# Nanobody replacements against an aphid MADF domain-containing protein

The target, a MADF domain-containing protein from Aphididae: MANRWSEETTLKFVQLYREHENLWNMFIPEYRNRDARSSSMEAIASELNITIKEVPKKIKALRSTYYLELAKIEKSKASGSGTNLVYKPLLPWFDDMNHIMKTATVKEKQTYSNFVSKIIIY

The starting nanobody: EVQLVESGGGLVQPGGSLRLSCAASGRIGIPVELGWYRQAPGKGRELVAGIRVLLKLTGYADSVKGRFTISRDNAKNTLYLQMNSLRPEDTAVYYCAFLLLEDVGGEYYLKEYWGQGTLVTVSS

Co-folded model of the target and the binder:
């Protein structure tokens, strides 16, 4: 069977994925916890009535689609097509995935929190 | 297919520097994530430094921040890791990894490529 989900089901999956931070946030300890990861995948699978094995497959598929959309955006900015119009993804889940992928990067923490903490201690 | 060739590893004293290179050859798709990983004896492989190309984000493991710098040369499809102020705990096999978005039969897929690794030993 072709494994194309409805737009509504896919949005729900991405929203559930976003809520299970230990599946994508490498800055929390639960990210490296095998049992926590399995429990999160089971919760997503149960909520959507899909198999546990489908969860990581769908995550990979969504990452692929997400990066393809990013490539379209970047091409629309850099191409000599002669338009200011930047490609806009029509996927309702794009913003949720964008949040996940930007937060899941190896980006340094914001210094504002550290600055406020230092001031209080002084 | 895509091949990654790492170079620049070796033996160095604490406080020293090394520059690792990772040259990609073959049919290179759209690079989306590039990174350096390391694996010390008895430990799992860990991300050291990475670039999310399309998001223009660069990041480092806390243990190497301020000492290591990741960079790339798009024209040569080459990824670099400049390692300064090396410590004995940096001793590991270092691997480069490219995550490419590839067109296969009219559909795009993410494909992960790894080098064979280059040994870095930091010892007095």
């Amino acid at each position: 069977m072709a494994n194309r989900w409805s737009e509504e089901t896919t949005l729900k999956f991405v929203q559930l994925y976003r809520e299970h931070e230990n599946l994508w946030n490498m800055f929390i300890p639960e990210y490296r916890n095998r049992d926590a990861r399995s429990s999160s995948m089971e919760a997503i699978a149960s909520e959507l009535n899909i198999t546990i094995k489908e969860v990581p497959k769908k995550i990979k598929a969504l990452r692929s689609t997400y990066y393809l959309e990013l490539a379209k955006i970047e091409k629309s900015k850099a191409s000599g097509s002669g338009t200011n119009l930047v490609y806009k993804p029509l996927l309702p889940w794009f913003d949720d995935m964008n949040h996940i992928m930007k937060t899941a990067t190896v980006k340094e923490k914001q210094t504002y929190s550290n600055f406020v903490s230092k001031i209080i201690i002084y | 297919e895509v091949q990654l060739v790492e170079s620049g590893g070796g033996l160095v004293q604490p406080g020293g520097s090394l520059r690792l290179s990772c040259a990609a050859s073959g049919r290179i798709g759209i690079p989306v994530e590039l990174g350096w990983y390391r694996q010390a004896p008895g430990k799992g492989r860990e991300l050291v430094a990475g670039i999310r190309v399309l998001l223009k984000l660069t990041g480092y493991a806390d243990s190497v921040k301020g000492r290591f710098t990741i960079s790339r040369d798009n024209a040569k499809n080459t990824l670099y890791l400049q390692m300064n102020s090396l410590r004995p705990e940096d001793t590991a096999v270092y691997y480069c990894a490219f995550l490419l978005l590839e067109d296969v039969g009219g559909e795009y897929y993410l494909k992960e490529y790894w080098g064979q690794g280059t040994l870095v030993t930091v010892s007095s």

Numbering is sequential along each chain and follows no antibody scheme. All structures and binding effects here were inferred by computation, not observed.

The site was largely helical. Nanobody CDR1 met target R63 and Y67, CDR2 covered target L70, A71, E74, M101 and K102, and CDR3 lay along target R63, S64, Y67 and L68. Each design was made from, and compared with, the best so far, called the template.

## 1. Y108I+L110Y

The modelled interface deteriorated with Y108I+L110Y in CDR3. I108 still touched target L68 but lacked the tyrosine's backbone hydrogen bond with target S64. In a shifted pose, Y110 lay against target K60 and S64, abandoning the leucine's contacts with R63 and Y67. Either loss may have mattered.

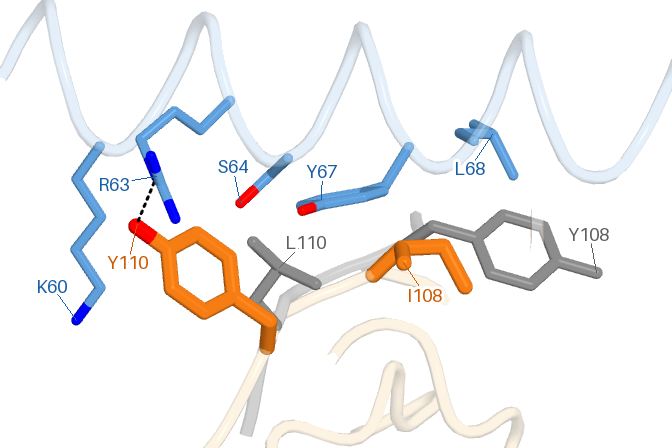
Y108I+L110Y near target K60, R63, S64, Y67 and L68, with old side chains gray, new ones orange and target residues blue. Throughout, dashed lines are the polar contacts of just the one model drawn; some don't hold up in repeat predictions, and the text doesn't count them.

## 2. G59Q

G59Q, in CDR2, was predicted to be damaging. The glycine had only grazed target K107, whereas the glutamine leaned on target M26. The nanobody moved, its Y60 gaining a backbone hydrogen bond with target E108 and its L57 leaving target K102. A side chain here may have been hard to accommodate.

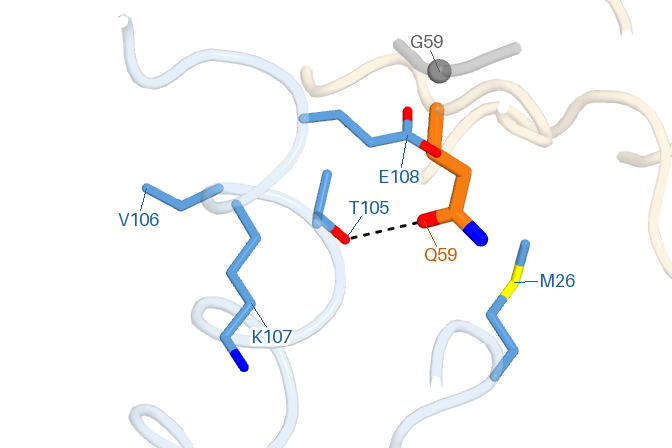
G59Q with target M26, T105, V106, K107 and E108.

## 3. L55E

With L55E in CDR2, the modelled interface improved greatly. The leucine had rested on target L70, M101 and K102. The glutamate kept L70 and K102 and added packing and a hydrogen bond with target Y67, plausibly because it combines a nonpolar stem with a polar tip.

As the pose shifted, nanobody E33 left Y67 for target M26 and Y31, and nanobody R52 no longer sat near the like charge of target R63. This design became the template.

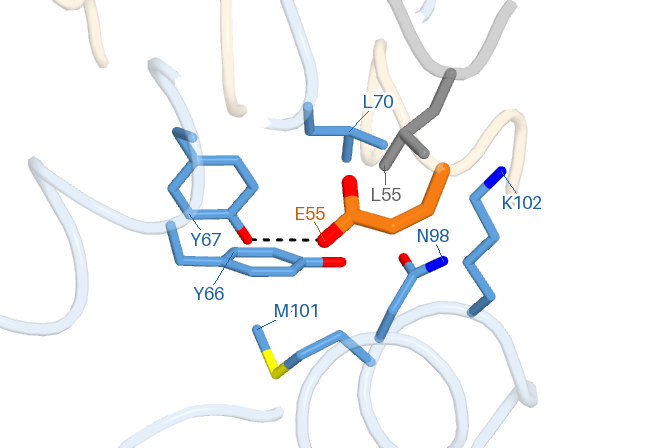
L55E among target Y66, Y67, L70, N98, M101 and K102.

## 4. L99E

L99E, in CDR3, was predicted to be advantageous. The leucine had hardly reached target R63, but the glutamate formed a salt bridge with it. Pairing opposite charges at little cost in packing probably explained the gain, and E99 joined the template.

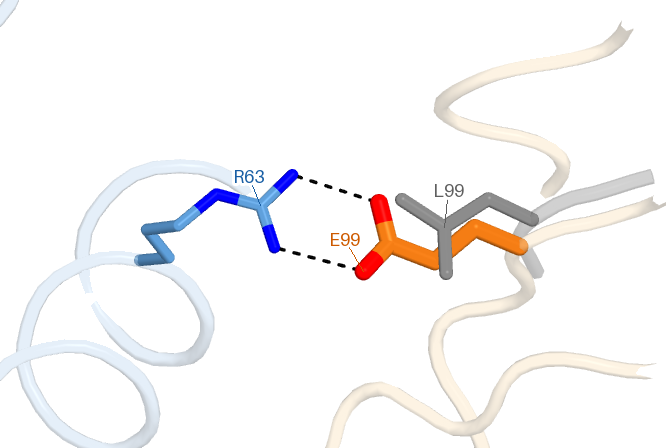
L99E beside target R63.

## 5. V32I

The CDR1 replacement V32I left the modelled interface about as good as before. Both branched side chains sat against target Y67, so the extra carbon apparently added little. Nanobody K56 lost its salt bridge with target E74 without an evident net penalty. The template kept valine.

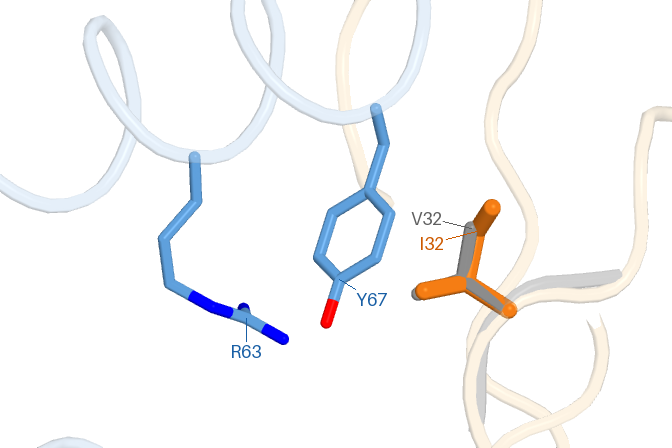
V32I with target R63 and Y67.

## 6. E55D

The modelled interface deteriorated sharply with E55D in CDR2. The aspartate lost the glutamate's hydrogen bond to target Y67 and its packing on Y67, L70 and K102, lying instead against the acidic target E74. The pose changed, and nanobody E33 returned to Y67, giving up its salt bridge with target R63. Since both residues are negative, reach seemed to matter beyond charge alone.

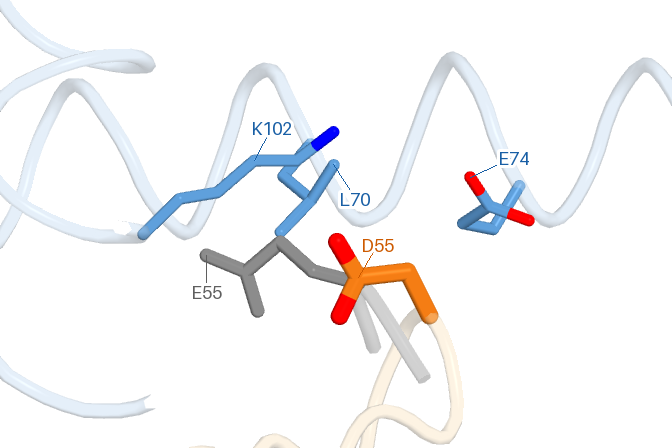
E55D near target L70, E74 and K102, with the old binder laid onto the new pose.

## 7. L110R

L110R, in CDR3, was predicted to be severely damaging. The leucine had nestled against target R63 and S64, making a backbone hydrogen bond with the latter. The variant could not be placed reliably, so its contacts were unknown, though repulsion from R63 was a plausible cause.

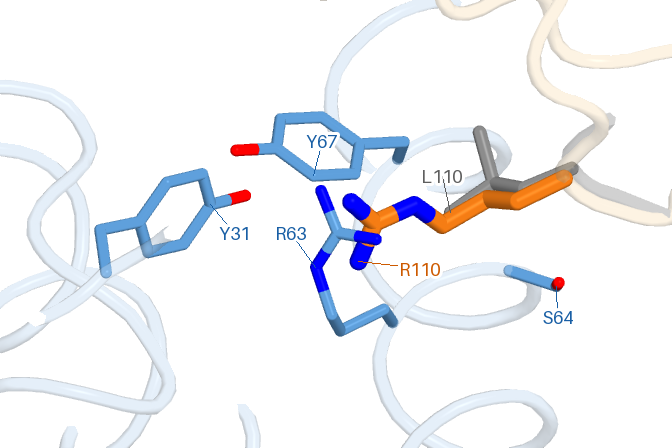
L110R laid onto the earlier design's pose, near target Y31, R63, S64 and Y67.

## 8. Y109F

Y109F, also in CDR3, was predicted to be tolerated. Either ring merely brushed target S64, suggesting that the hydroxyl contributed little. The template stayed unchanged.

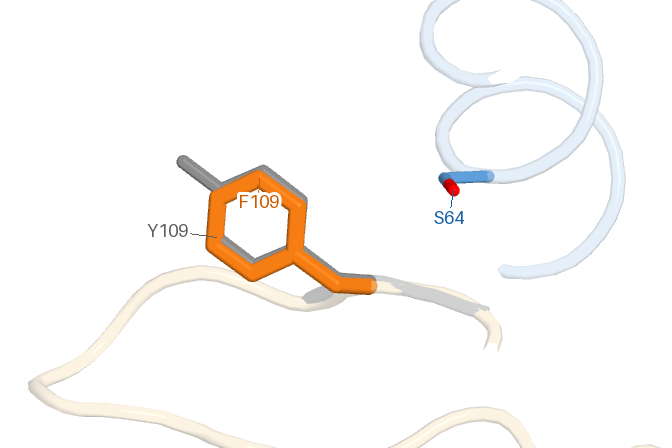
Y109F beside target S64.

## 9. R52K+L110F

Combining R52K in CDR2 with L110F in CDR3 improved the modelled interface. The lysine preserved the arginine's packing on target M26 and F27, moved its hydrogen bond from the backbone of target M101 to that of W24, and reached target A104. F110 lacked the leucine's backbone hydrogen bond but spread across target R63, S64 and Y67, a surface suited to a flat ring.

Nearby, nanobody Y108 gained a backbone hydrogen bond with target K60, while nanobody L101 left target Y67. Neither replacement could be credited alone, and both entered the template.

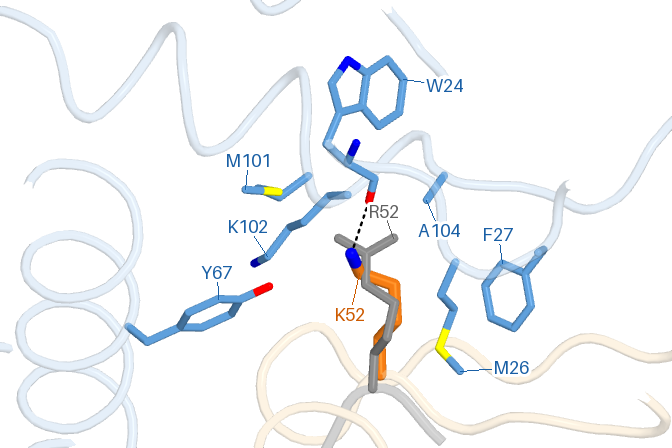
R52K among target W24, M26, F27, Y67, M101, K102 and A104.

## 10. E33V+T58F

E33V in CDR1 plus T58F in CDR2 was predicted to be damaging. Valine retained contact with target M26 but could not make the glutamate's hydrogen bond to target Y31 or salt bridge to R63. Nanobody position 58 only skimmed target F27 with either residue. The lost polar contacts were the likelier cause, although the replacements were not separated.

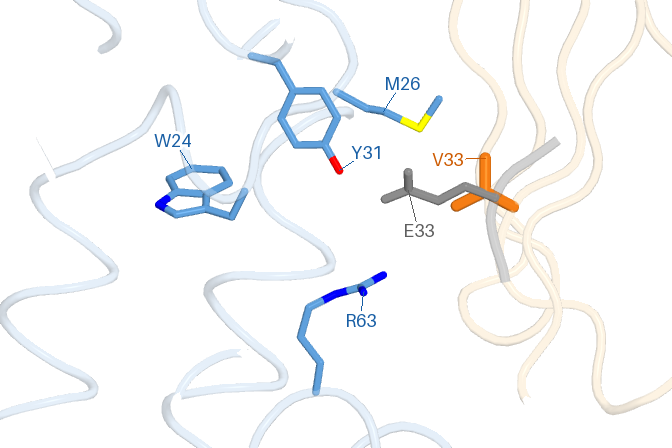
E33V with target W24, M26, Y31 and R63.

## 11. Y108F

The modelled interface held steady with Y108F in CDR3. The ring still lay on target L68, although the backbone hydrogen bond with target K60 disappeared. That bond and the hydroxyl both seemed dispensable, but the template retained tyrosine.

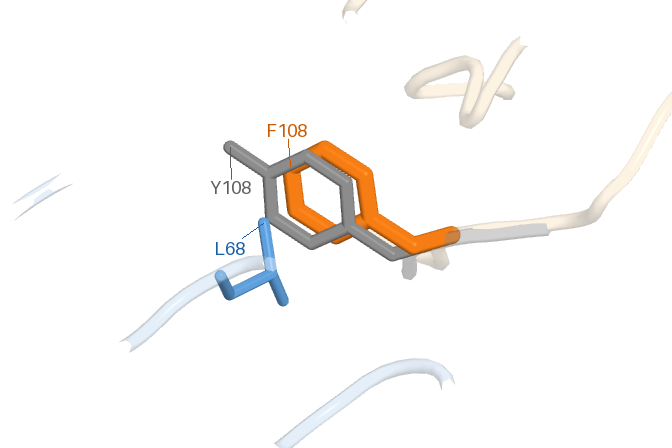
Y108F beside target L68.

## 12. L101F

After L101F in CDR3, the modelled interface deteriorated markedly. The phenylalanine kept the leucine's contacts with target S64 and L68 and added Y67. Elsewhere, nanobody K52 left target A104 and nanobody Y108 lost its bond with target K60. These small changes did not explain so large a decline, though the ring may have crowded its neighbours.

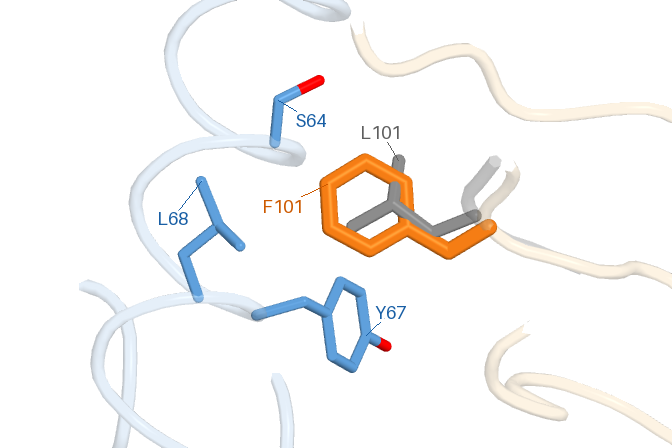
L101F against target S64, Y67 and L68.

## 13. G59A+F110G

The pair G59A+F110G, in CDR2 and CDR3, was predicted to be highly damaging. G59 had lightly touched target F27 and V106, while alanine found no stable partner. G110 lost the ring's packing on target R63 and Y67 and scarcely met S64. The pose shifted, pulling nanobody E33 from target M26 and Y31. Removing the ring was probably costly, but the alanine could have contributed, as glutamine there had also fared poorly.

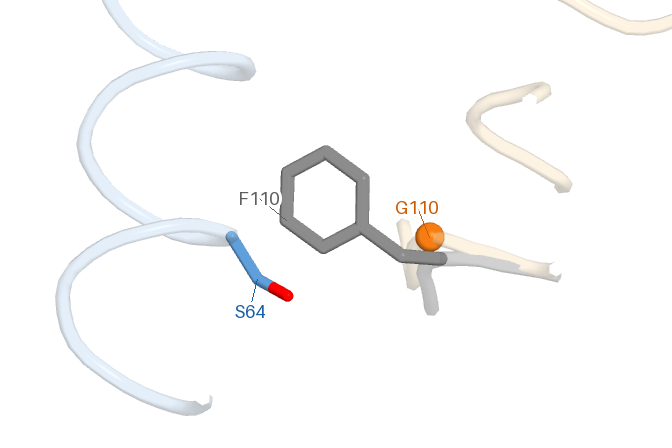
F110G near target S64, with the old binder laid onto the new pose.

## 14. I51Y

The CDR2 replacement I51Y was predicted to be tolerated. Both residues made only glancing contact with target M26 and F27, and nanobody K52 lost its hydrogen bond to the target W24 backbone. The larger side chain offered no clear benefit and was not adopted.

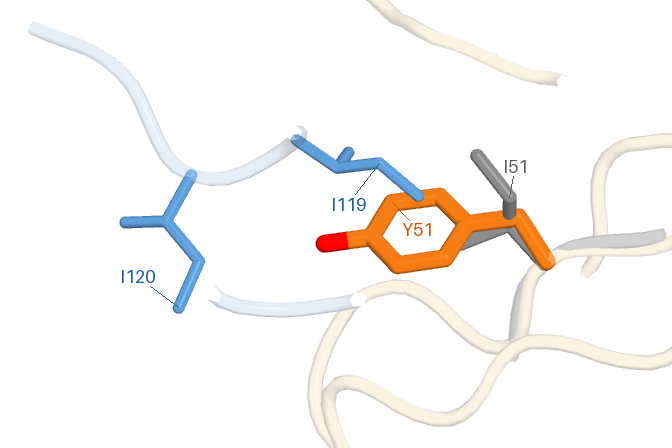
I51Y and target I119 and I120, with the old binder laid onto the new pose.

## 15. E112A

E112A, in CDR3, made the modelled interface deteriorate steeply. The glutamate had formed a salt bridge with target R32, which alanine cannot do, and no trustworthy pose emerged for the variant. That charge pair may have anchored the nanobody.

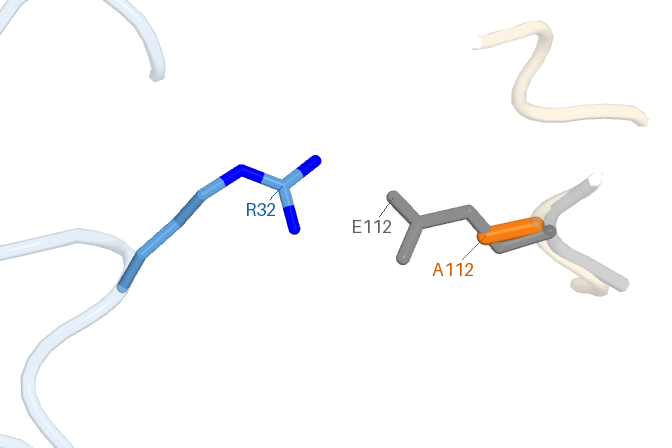
E112A laid onto the earlier design's pose, beside target R32.

## What the target wants from a binder

Design 9, carrying R52K+L55E+L99E+L110F, was the best overall, with a confidently predicted interface far better than the starting one.

Its sequence: EVQLVESGGGLVQPGGSLRLSCAASGRIGIPVELGWYRQAPGKGRELVAGIKVLEKLTGYADSVKGRFTISRDNAKNTLYLQMNSLRPEDTAVYYCAFELLEDVGGEYYFKEYWGQGTLVTVSS

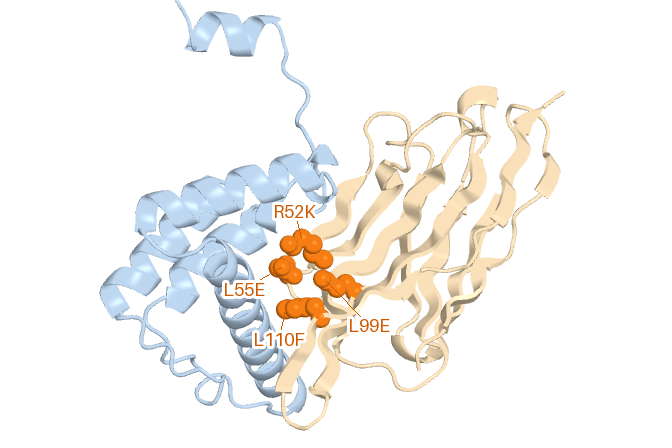
The final complex, with the target pale blue, the binder pale orange and side chains that differ from the start as orange spheres.

The predictions favored nanobody glutamates facing the target's arginines: E33 and E99 at R63, and E112 at R32, which framework Y37 and W114 also contacted. At nanobody position 55 they favored glutamate, long enough to hydrogen-bond to target Y67, over leucine or aspartate.

Hydrophobic packing completed the modelled interface, with nanobody V32, L54 and F110 around target Y67, and nanobody L101 and an aromatic residue at 108 on target L68. F110 was favored together with K52, which lay against target M26 and F27. Nanobody positions 32, 51, 108 and 109 each tolerated a replacement without gain.

The predictions argued against shortening E55, removing the charge at 112, and placing arginine at 110, phenylalanine at 101 or glutamine at 59. Less certainly, since these were only tried in pairs, they also disfavored valine at 33 and tyrosine or glycine at 110.